Mutating a minibinder against H/ACA ribonucleoprotein complex subunit 2

The target is H/ACA ribonucleoprotein complex subunit 2 from Hamiltosporidium.

Target sequence: MTTVNTKAHPLAEDDLSQKIFTTIQMLNDTNNIKIGANESVKCLNKGRAHLIVLAGDCEPFEISQHIPLICEDKNVPYVYIKSKSTLGKACNVSRSVIACAVFSDTESGCSRCEKFVKDIVKDIRL

Starting minibinder: SEFVEKFVADPKRRKVFDMLAEKVREVMRRQRKGELNQEQVNKLIAEIRGEAKYYVRKLAGIKDEEEVESKADDLMLAMYAQLNADN

Predicted structure:
């Protein structure tokens, strides 16, 4: 078990974290997930990111702190889940993942990703 | 999802849901065993999603294509959720 940083806000609790986990799994299998902090920033800069998911136990926490600022600047929602290990599992990689992006390259993918993002965002507790 | 709950309440629709969920499970099993690369997974999941769309049209009677896409994705997400709970 790792310690979630008190600055990891907004933080998804167990029910929302499970929804985020399942959504990432499904979207990864339809090529709608970019994995990693650098790939997430690239998606944000290109205007292709619909949601950023971050790990609240990223150590040191400062490694990912620029990402929320970019999200706020670009009006992209973001949310922390507790565990980088869990995020790695959702992305189907054998390593921890501190950030990933829900993204789309097509109009039909855009509407689809927006639907699932809206469902997640409505449950975020600020 | 409310749509998914109504869909699977019917025994014939439940059989279709279970059949598609088992296809997703098999793709995931093959992926874990290293038998499939990401491109192959994407293709197989797209095919299963196409089947879900077909059954949304046929068994739920939905004709609006945007709604068909949306409801098929509700089914797909529910299939992933079921498979995670079965672990």
């Amino acid at each position: 078990m790792t310690t979630v940083n008190t600055k990891a806000h907004p933080l998804a609790e167990d029910d929302l974290s499970q929804k985020i986990f399942t959504t990432i799994q499904m979207l990864n299998d339809t090529n709608n997930i970019k994995i990693g902090a650098n790939e997430s920033v690239k998606c944000l800069n290109k205007g292709r990111a619909h949601l950023i998911v971050l790990a609240g136990d990223c150590e040191p926490f400062e490694i990912s702190q620029h990402i929320p600022l970019i999200c706020e600047d670009k009006n992209v929602p973001y949310v922390y889940i507790k565990s980088k290990s869990t995020l790695g599992k959702a992305c189907n990689v054998s390593r921890s993942v501190i950030a990933c992006a829900v993204f789309s390259d097509t109009e039909s993918g855009c509407s689809r990703c927006e639907k699932f993002v809206k469902d997640i965002v409505k449950d975020i507790r600020l | 999802s409310e749509f998914v709950e109504k869909f699977v309440a019917d025994p014939k629709r439940r059989k279709v849901f279970d059949m598609l969920a088992e296809k997703v499970r098999e793709v995931m099993r093959r992926q874990r065993k290293g038998e499939l690369n990401q491109e192959q997974v994407n293709k197989l999941i797209a095919e299963i999603r196409g089947e879900a769309k077909y059954y949304v049209r046929k068994l739920a009677g939905i004709k609006d294509e945007e709604e068909v896409e949306s409801k098929a994705d509700d089914l797909m997400l529910a299939m992933y959720a079921q498979l995670n709970a079965d672990n």

All structures here are computed models, and the binding outcomes drawn from them are predictions, not measurements.

The first variant, made on the starting design as template, is M28F+S70Q+D73S. The binder's M28, on helix 2, has no lasting contact with the target. On helix 4, S70 hydrogen bonds to the target's K115, while D73 lies against the target's F116 and forms a salt bridge with R112. The variant is predicted to bind far worse. It cannot be placed reliably on the target, so there are no new contacts to read. Removing an acid from a basic patch is a plausible cause, but the other mutations may share the blame.

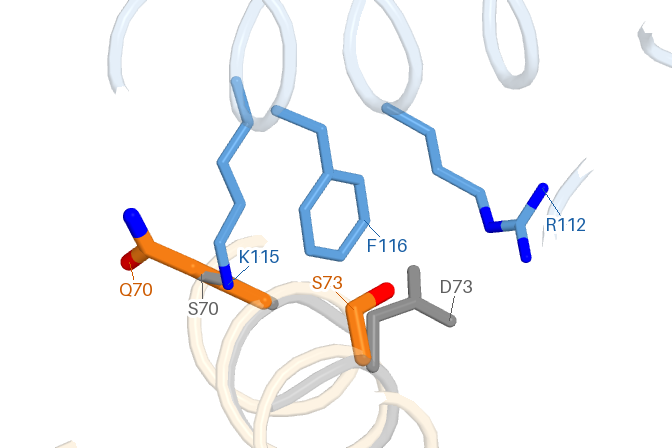
D73S and S70Q laid onto the template's pose near the target's R112, K115 and F116, with old side chains in gray, new ones in orange and target residues in blue. These views use one predicted model apiece and draw its polar contacts as dashes; only those that persist from model to model count as bonds in the text.

In Q31E+R49K+Y80L, the binder's Q31 starts out grazing the target's N92, and R49, on helix 3, sits near the like-charged R112. Y80, on helix 4, rests on the target's Q25, M26 and D29 and hydrogen bonds to D29. The combination is predicted to impair binding severely, and the model settles on no clear complex. I suspect Y80L most, since leucine has neither tyrosine's broad ring nor its hydroxyl.

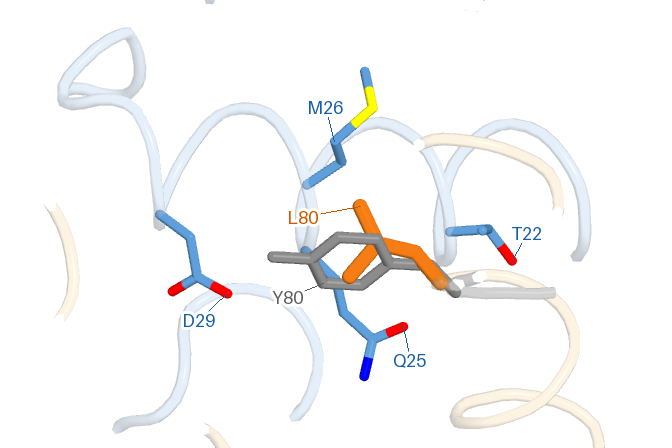
Y80L superposed on the template's pose, with the target's T22, Q25, M26 and D29.

Q31M+V41A+N42D changes Q31 again, along with two neighbors on helix 3. V41 leans on the target's D29, and N42 brushes the target's N28, D29, T30 and N31. Predicted binding is much worse. M31 still only grazes N92, and A41 no longer reaches the target. D42 hydrogen bonds to N31 but presses its negative charge against D29. That repulsion, perhaps with the lost valine contact, probably outweighs the new bond.

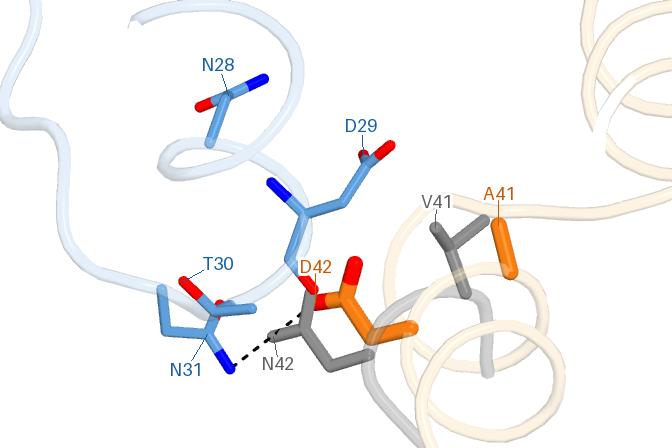
N42D and V41A beside the target's N28, D29, T30 and N31.

Next comes I45V+M76Y+L77R. The binder's I45 touches the target's D29, and M76 makes slight contact with M26. L77, on helix 4, nestles among the target's T22, T23, M26 and F116. This variant is predicted to bind far worse and has no dependable pose. The surface under position 77 is largely nonpolar, so burying an arginine's charge there is likely to be costly, though that effect is not isolated.

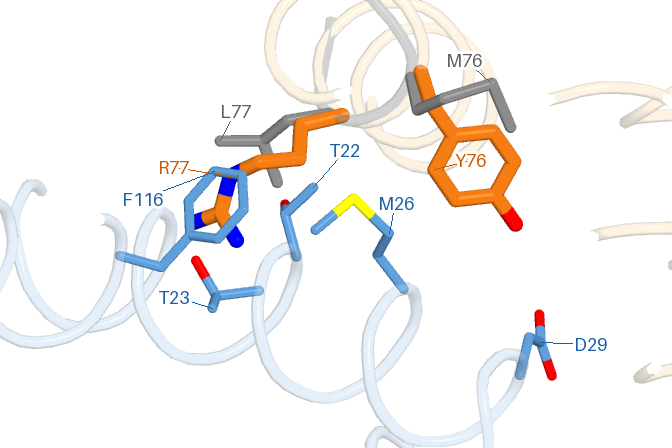
L77R and M76Y laid onto the template's pose, with the target's T22, T23, M26, D29 and F116.

Q31Y+D73E replaces the binder's glutamine near the target's N92 and the aspartate that meets R112 and F116. The pair is predicted to impair binding greatly, leaving the binder's placement uncertain. Glutamate keeps the charge, so charge at 73 is evidently no guarantee. Its extra methylene may position the carboxylate poorly, or the bulky tyrosine at 31 may be responsible.

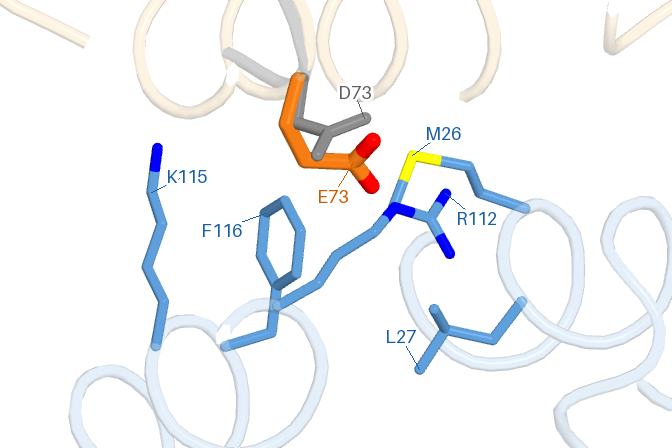
D73E overlaid on the template's pose among the target's M26, L27, R112, K115 and F116.

L77I+N84K alters the leucine over the target's M26 and F116, together with N84, farther along helix 4, which touches the target's F21 and hydrogen bonds to T22 and Q25. The prediction is for much worse binding, with no convincing complex. Isoleucine is as hydrophobic as leucine, but it branches close to the backbone and may fit this surface less well. Lysine, for its part, cannot both donate and accept hydrogen bonds as asparagine's amide does. Either could account for the result.

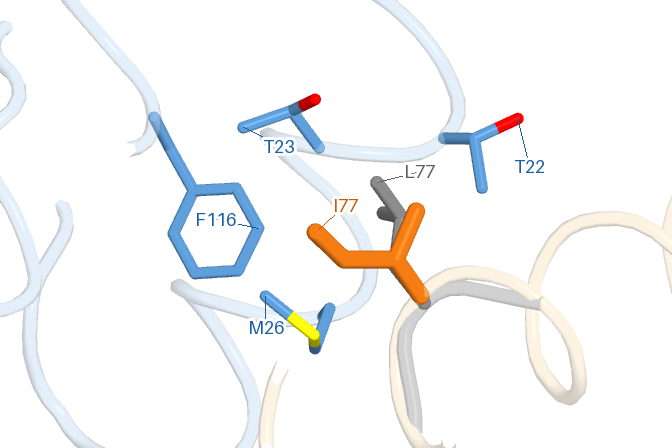
L77I on the template's pose, facing the target's T22, T23, M26 and F116.

Q31L+Q38L+D73I puts hydrophobic side chains at three polar positions. The binder's Q31 and Q38 are peripheral, near the target's N92 and its N28 and D29 respectively, while D73 pairs with R112. The variant is predicted to bind far worse, and its position on the target is unresolved. Isoleucine could in principle touch F116, but it offers nothing to the charge of R112, which may be part of the trouble.

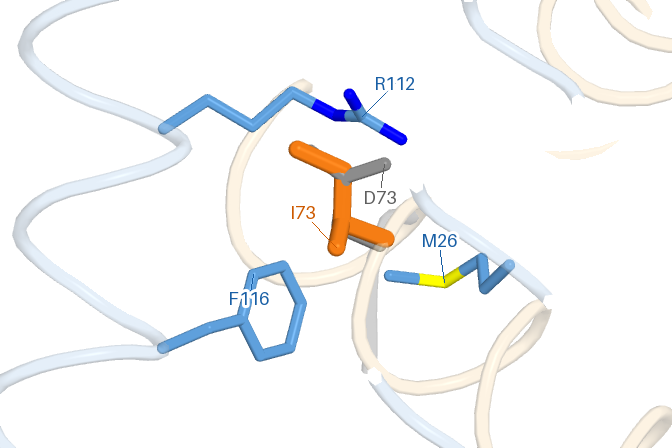
D73I superposed on the template's pose next to the target's M26, R112 and F116.

With Q38H+D74W, the binder exchanges its lightly engaged Q38 and the helix 4 aspartate that forms a salt bridge with the target's K115. These mutations are predicted to impair binding sharply, and no reliable pose emerges. D74W seems the likelier cause, because it trades a charge partner for a large, uncharged ring.

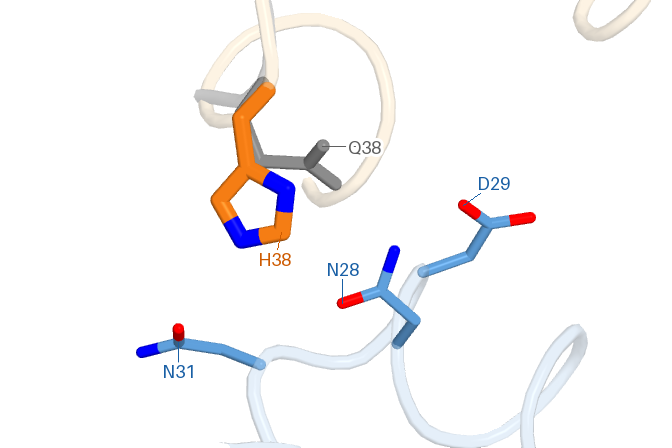
Q38H laid onto the template's pose near the target's N28, D29 and N31.

Q38R+N42E changes two helix 3 residues that skim the target around N28 and D29. The variant is predicted to bind about as well as the template, which is retained. R38 gains a hydrogen bond to the target's N31, and E42 stays in loose contact with D29, T30 and N31, without the close repulsion seen for D42. Elsewhere, the binder's I45 comes off D29 and D73 loses its salt bridge to R112. Gains and losses may cancel, and that salt bridge appears not to be indispensable.

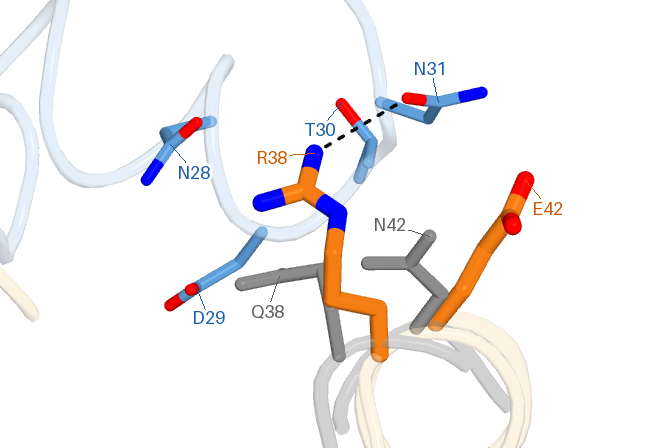
N42E and Q38R with the target's N28, D29, T30 and N31.

N42G+L77N removes the binder side chain that brushes the target's N28 to N31 and replaces the leucine lying on T22, T23, M26 and F116. Predicted binding falls steeply, and the complex is poorly defined. Asparagine is close to leucine in size, but its amide would shed water for little return against methionine and phenylalanine. Glycine may also loosen helix 3.

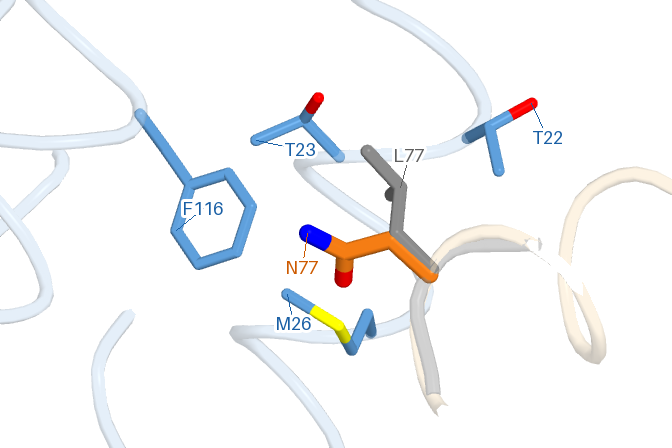
L77N overlaid on the template's pose, with the target's T22, T23, M26 and F116.

D74F+Y80N takes away the binder's partner for the target's K115 and the ring that covers Q25, M26 and D29. It is predicted to bind far worse, with no trustworthy placement. Phenylalanine cannot form the salt bridge, and asparagine is probably too short to stand in for tyrosine, so both mutations are plausible causes.

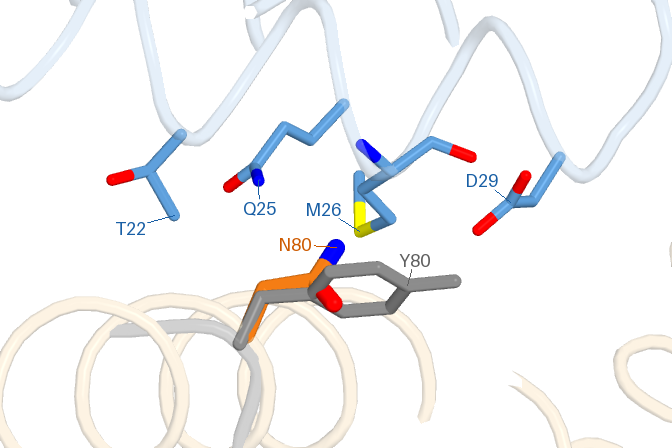
Y80N on the template's pose beside the target's T22, Q25, M26 and D29.

L77N+Y80L combines two earlier mutations, at the binder residues that share the target's M26. Together they are predicted to impair binding severely, and the binder finds no definite position. With nothing else changed, this points to the pair on helix 4 as important, presumably as a nonpolar cover for M26, although it does not rank one above the other.

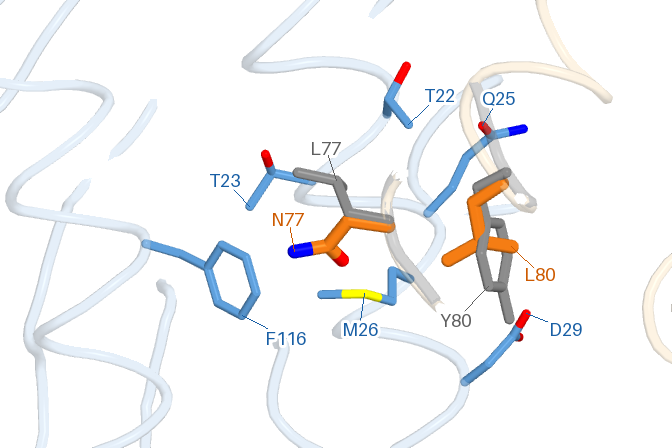
Y80L and L77N laid onto the template's pose over the target's T22, T23, Q25, M26, D29 and F116.

I45Y+L77F+Y80G changes that same pair, plus the binder's isoleucine against the target's D29. The variant is predicted to bind much worse and yields no reliable complex. Glycine discards the whole side chain at 80 and favors helices poorly, which could be explanation enough. The result therefore says little about either new aromatic residue.

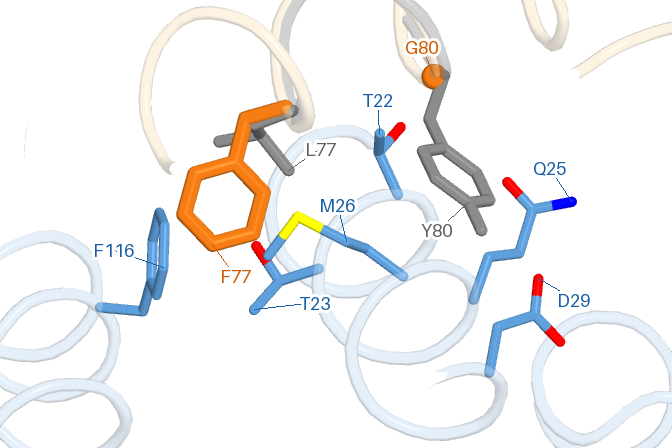
L77F and Y80G superposed on the template's pose, with the target's T22, T23, Q25, M26, D29 and F116.

E39K+N42R places two basic residues on helix 3. The binder's E39 has no persistent target contact, and N42 only skims the target's N28 to N31. The variant is predicted to improve binding and becomes the template. R42 lies along the target's D29 and N31 and hydrogen bonds to N31 and the backbone of N28, while the binder's V41 gives up its contact with D29. K39 stays clear of the target. The contacts suggest that arginine's reach and hydrogen bond donors drive the gain, and its charge should suit the vicinity of D29. A contribution from E39K cannot be excluded, since it also makes the binder more positive.

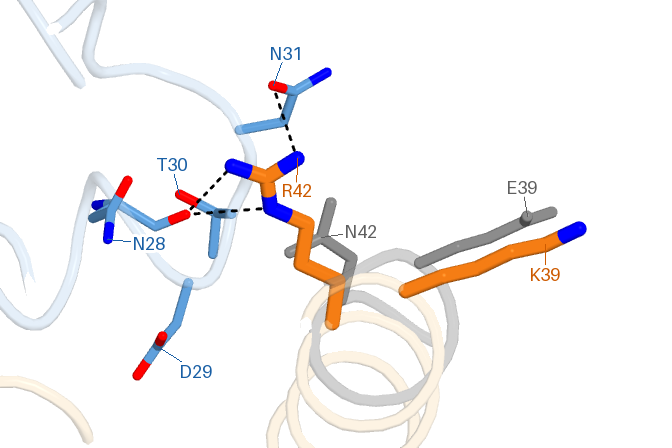
N42R and E39K with the target's N28, D29, T30 and N31.

On this template comes K6R+K12E+L77F. The binder's K6 and K12, on helices 1 and 2, make no regular contact with the target, and L77 here touches the target's T22, M26 and F116. This variant is predicted to bind better, and all three mutations are carried forward. F77 keeps the leucine's contacts and extends to K19 and T23, although the binder's S70 loses its backbone hydrogen bond with K115. R6 and E12 remain away from the interface. The ring probably covers the nonpolar surface more fully, but L77F is never tested alone. Its earlier appearance alongside I45Y and Y80G now suggests that those companions were the problem.

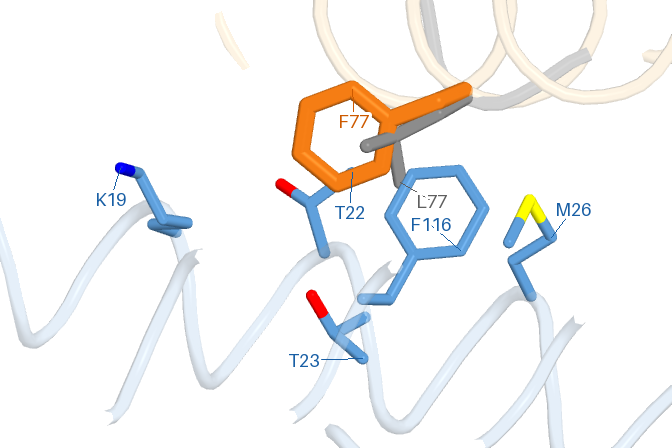
L77F among the target's K19, T22, T23, M26 and F116.

K15R+E66K changes binder residues on helices 2 and 4, neither in sustained contact with the target. Predicted binding is essentially unchanged, and the template stays. The new side chains do not engage the target either, which probably explains why even a charge reversal at 66 matters so little.

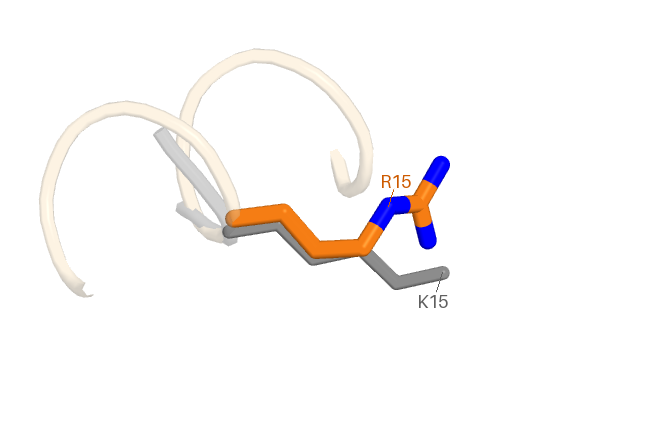
K15R, with no target residue close enough to be drawn.

E26D+I62V shortens a glutamate on the binder's helix 2 and an isoleucine in a loop, both off the interface. The variant is predicted to bind about the same and is not adopted. D26 and V62 also stay clear of the target, as expected for conservative changes at such positions.

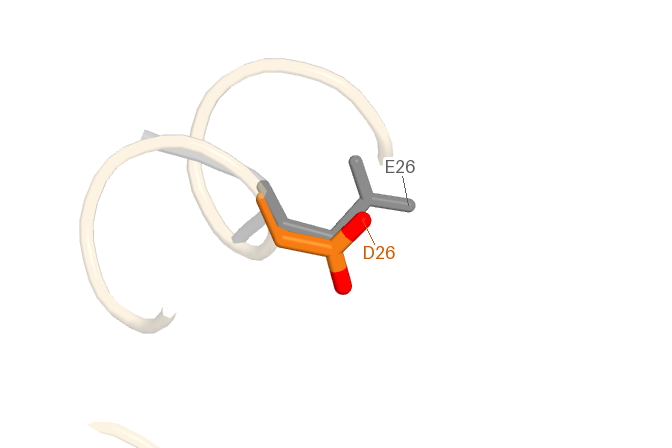
E26D, with no target residue within drawing distance.

The best design overall is thus the starting sequence with K6R+K12E+E39K+N42R+L77F. It is predicted to bind far better than the start, and its interface is modeled with confidence.

Final sequence: SEFVERFVADPERRKVFDMLAEKVREVMRRQRKGELNQKQVRKLIAEIRGEAKYYVRKLAGIKDEEEVESKADDLMFAMYAQLNADN

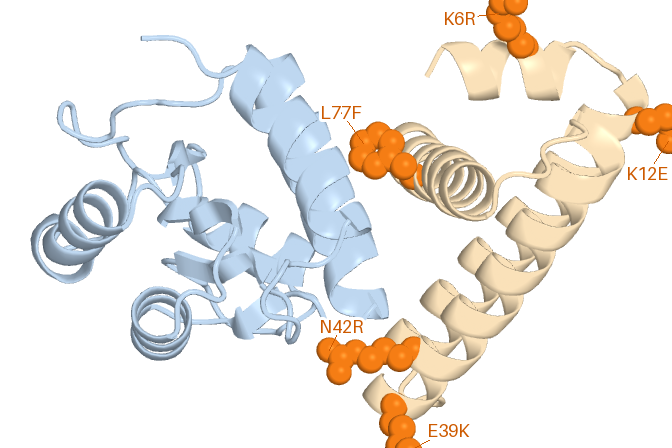
The whole final complex, with the target in pale blue, the binder in pale orange and the side chains that differ from the start as orange spheres.

For this target, the predictions favor an interface carried mainly by the binder's helix 4. At its center they prefer a hydrophobic residue at 77, with phenylalanine the best seen, spread over the target's K19, T22, T23, M26 and F116. Beside it they favor tyrosine at 80, covering Q25 and M26 and hydrogen bonding to D29. Polar residues flank this core: the binder's N84 bonds to the target's T22 and Q25, while at the other end D73 pairs with R112, and D74 and S70 meet K115.

On helix 3, the predictions favor a long, basic hydrogen bond donor at 42, reaching the target's N28, D29 and N31, with the binder's I45 resting on D29. The binder's Q31 adds a hydrogen bond to the target's N92 in the final model, and R49 remains near R112 despite their like charge.

The changes to avoid are polar, charged or beta-branched residues at 77, smaller side chains at 80, replacement of the aspartates at 73 and 74, lysine at 84, and an acid pressed against the target's D29. Each appears only in combination with other mutations, so these cautions are inferences from the predicted pattern, strongest where a position was varied repeatedly.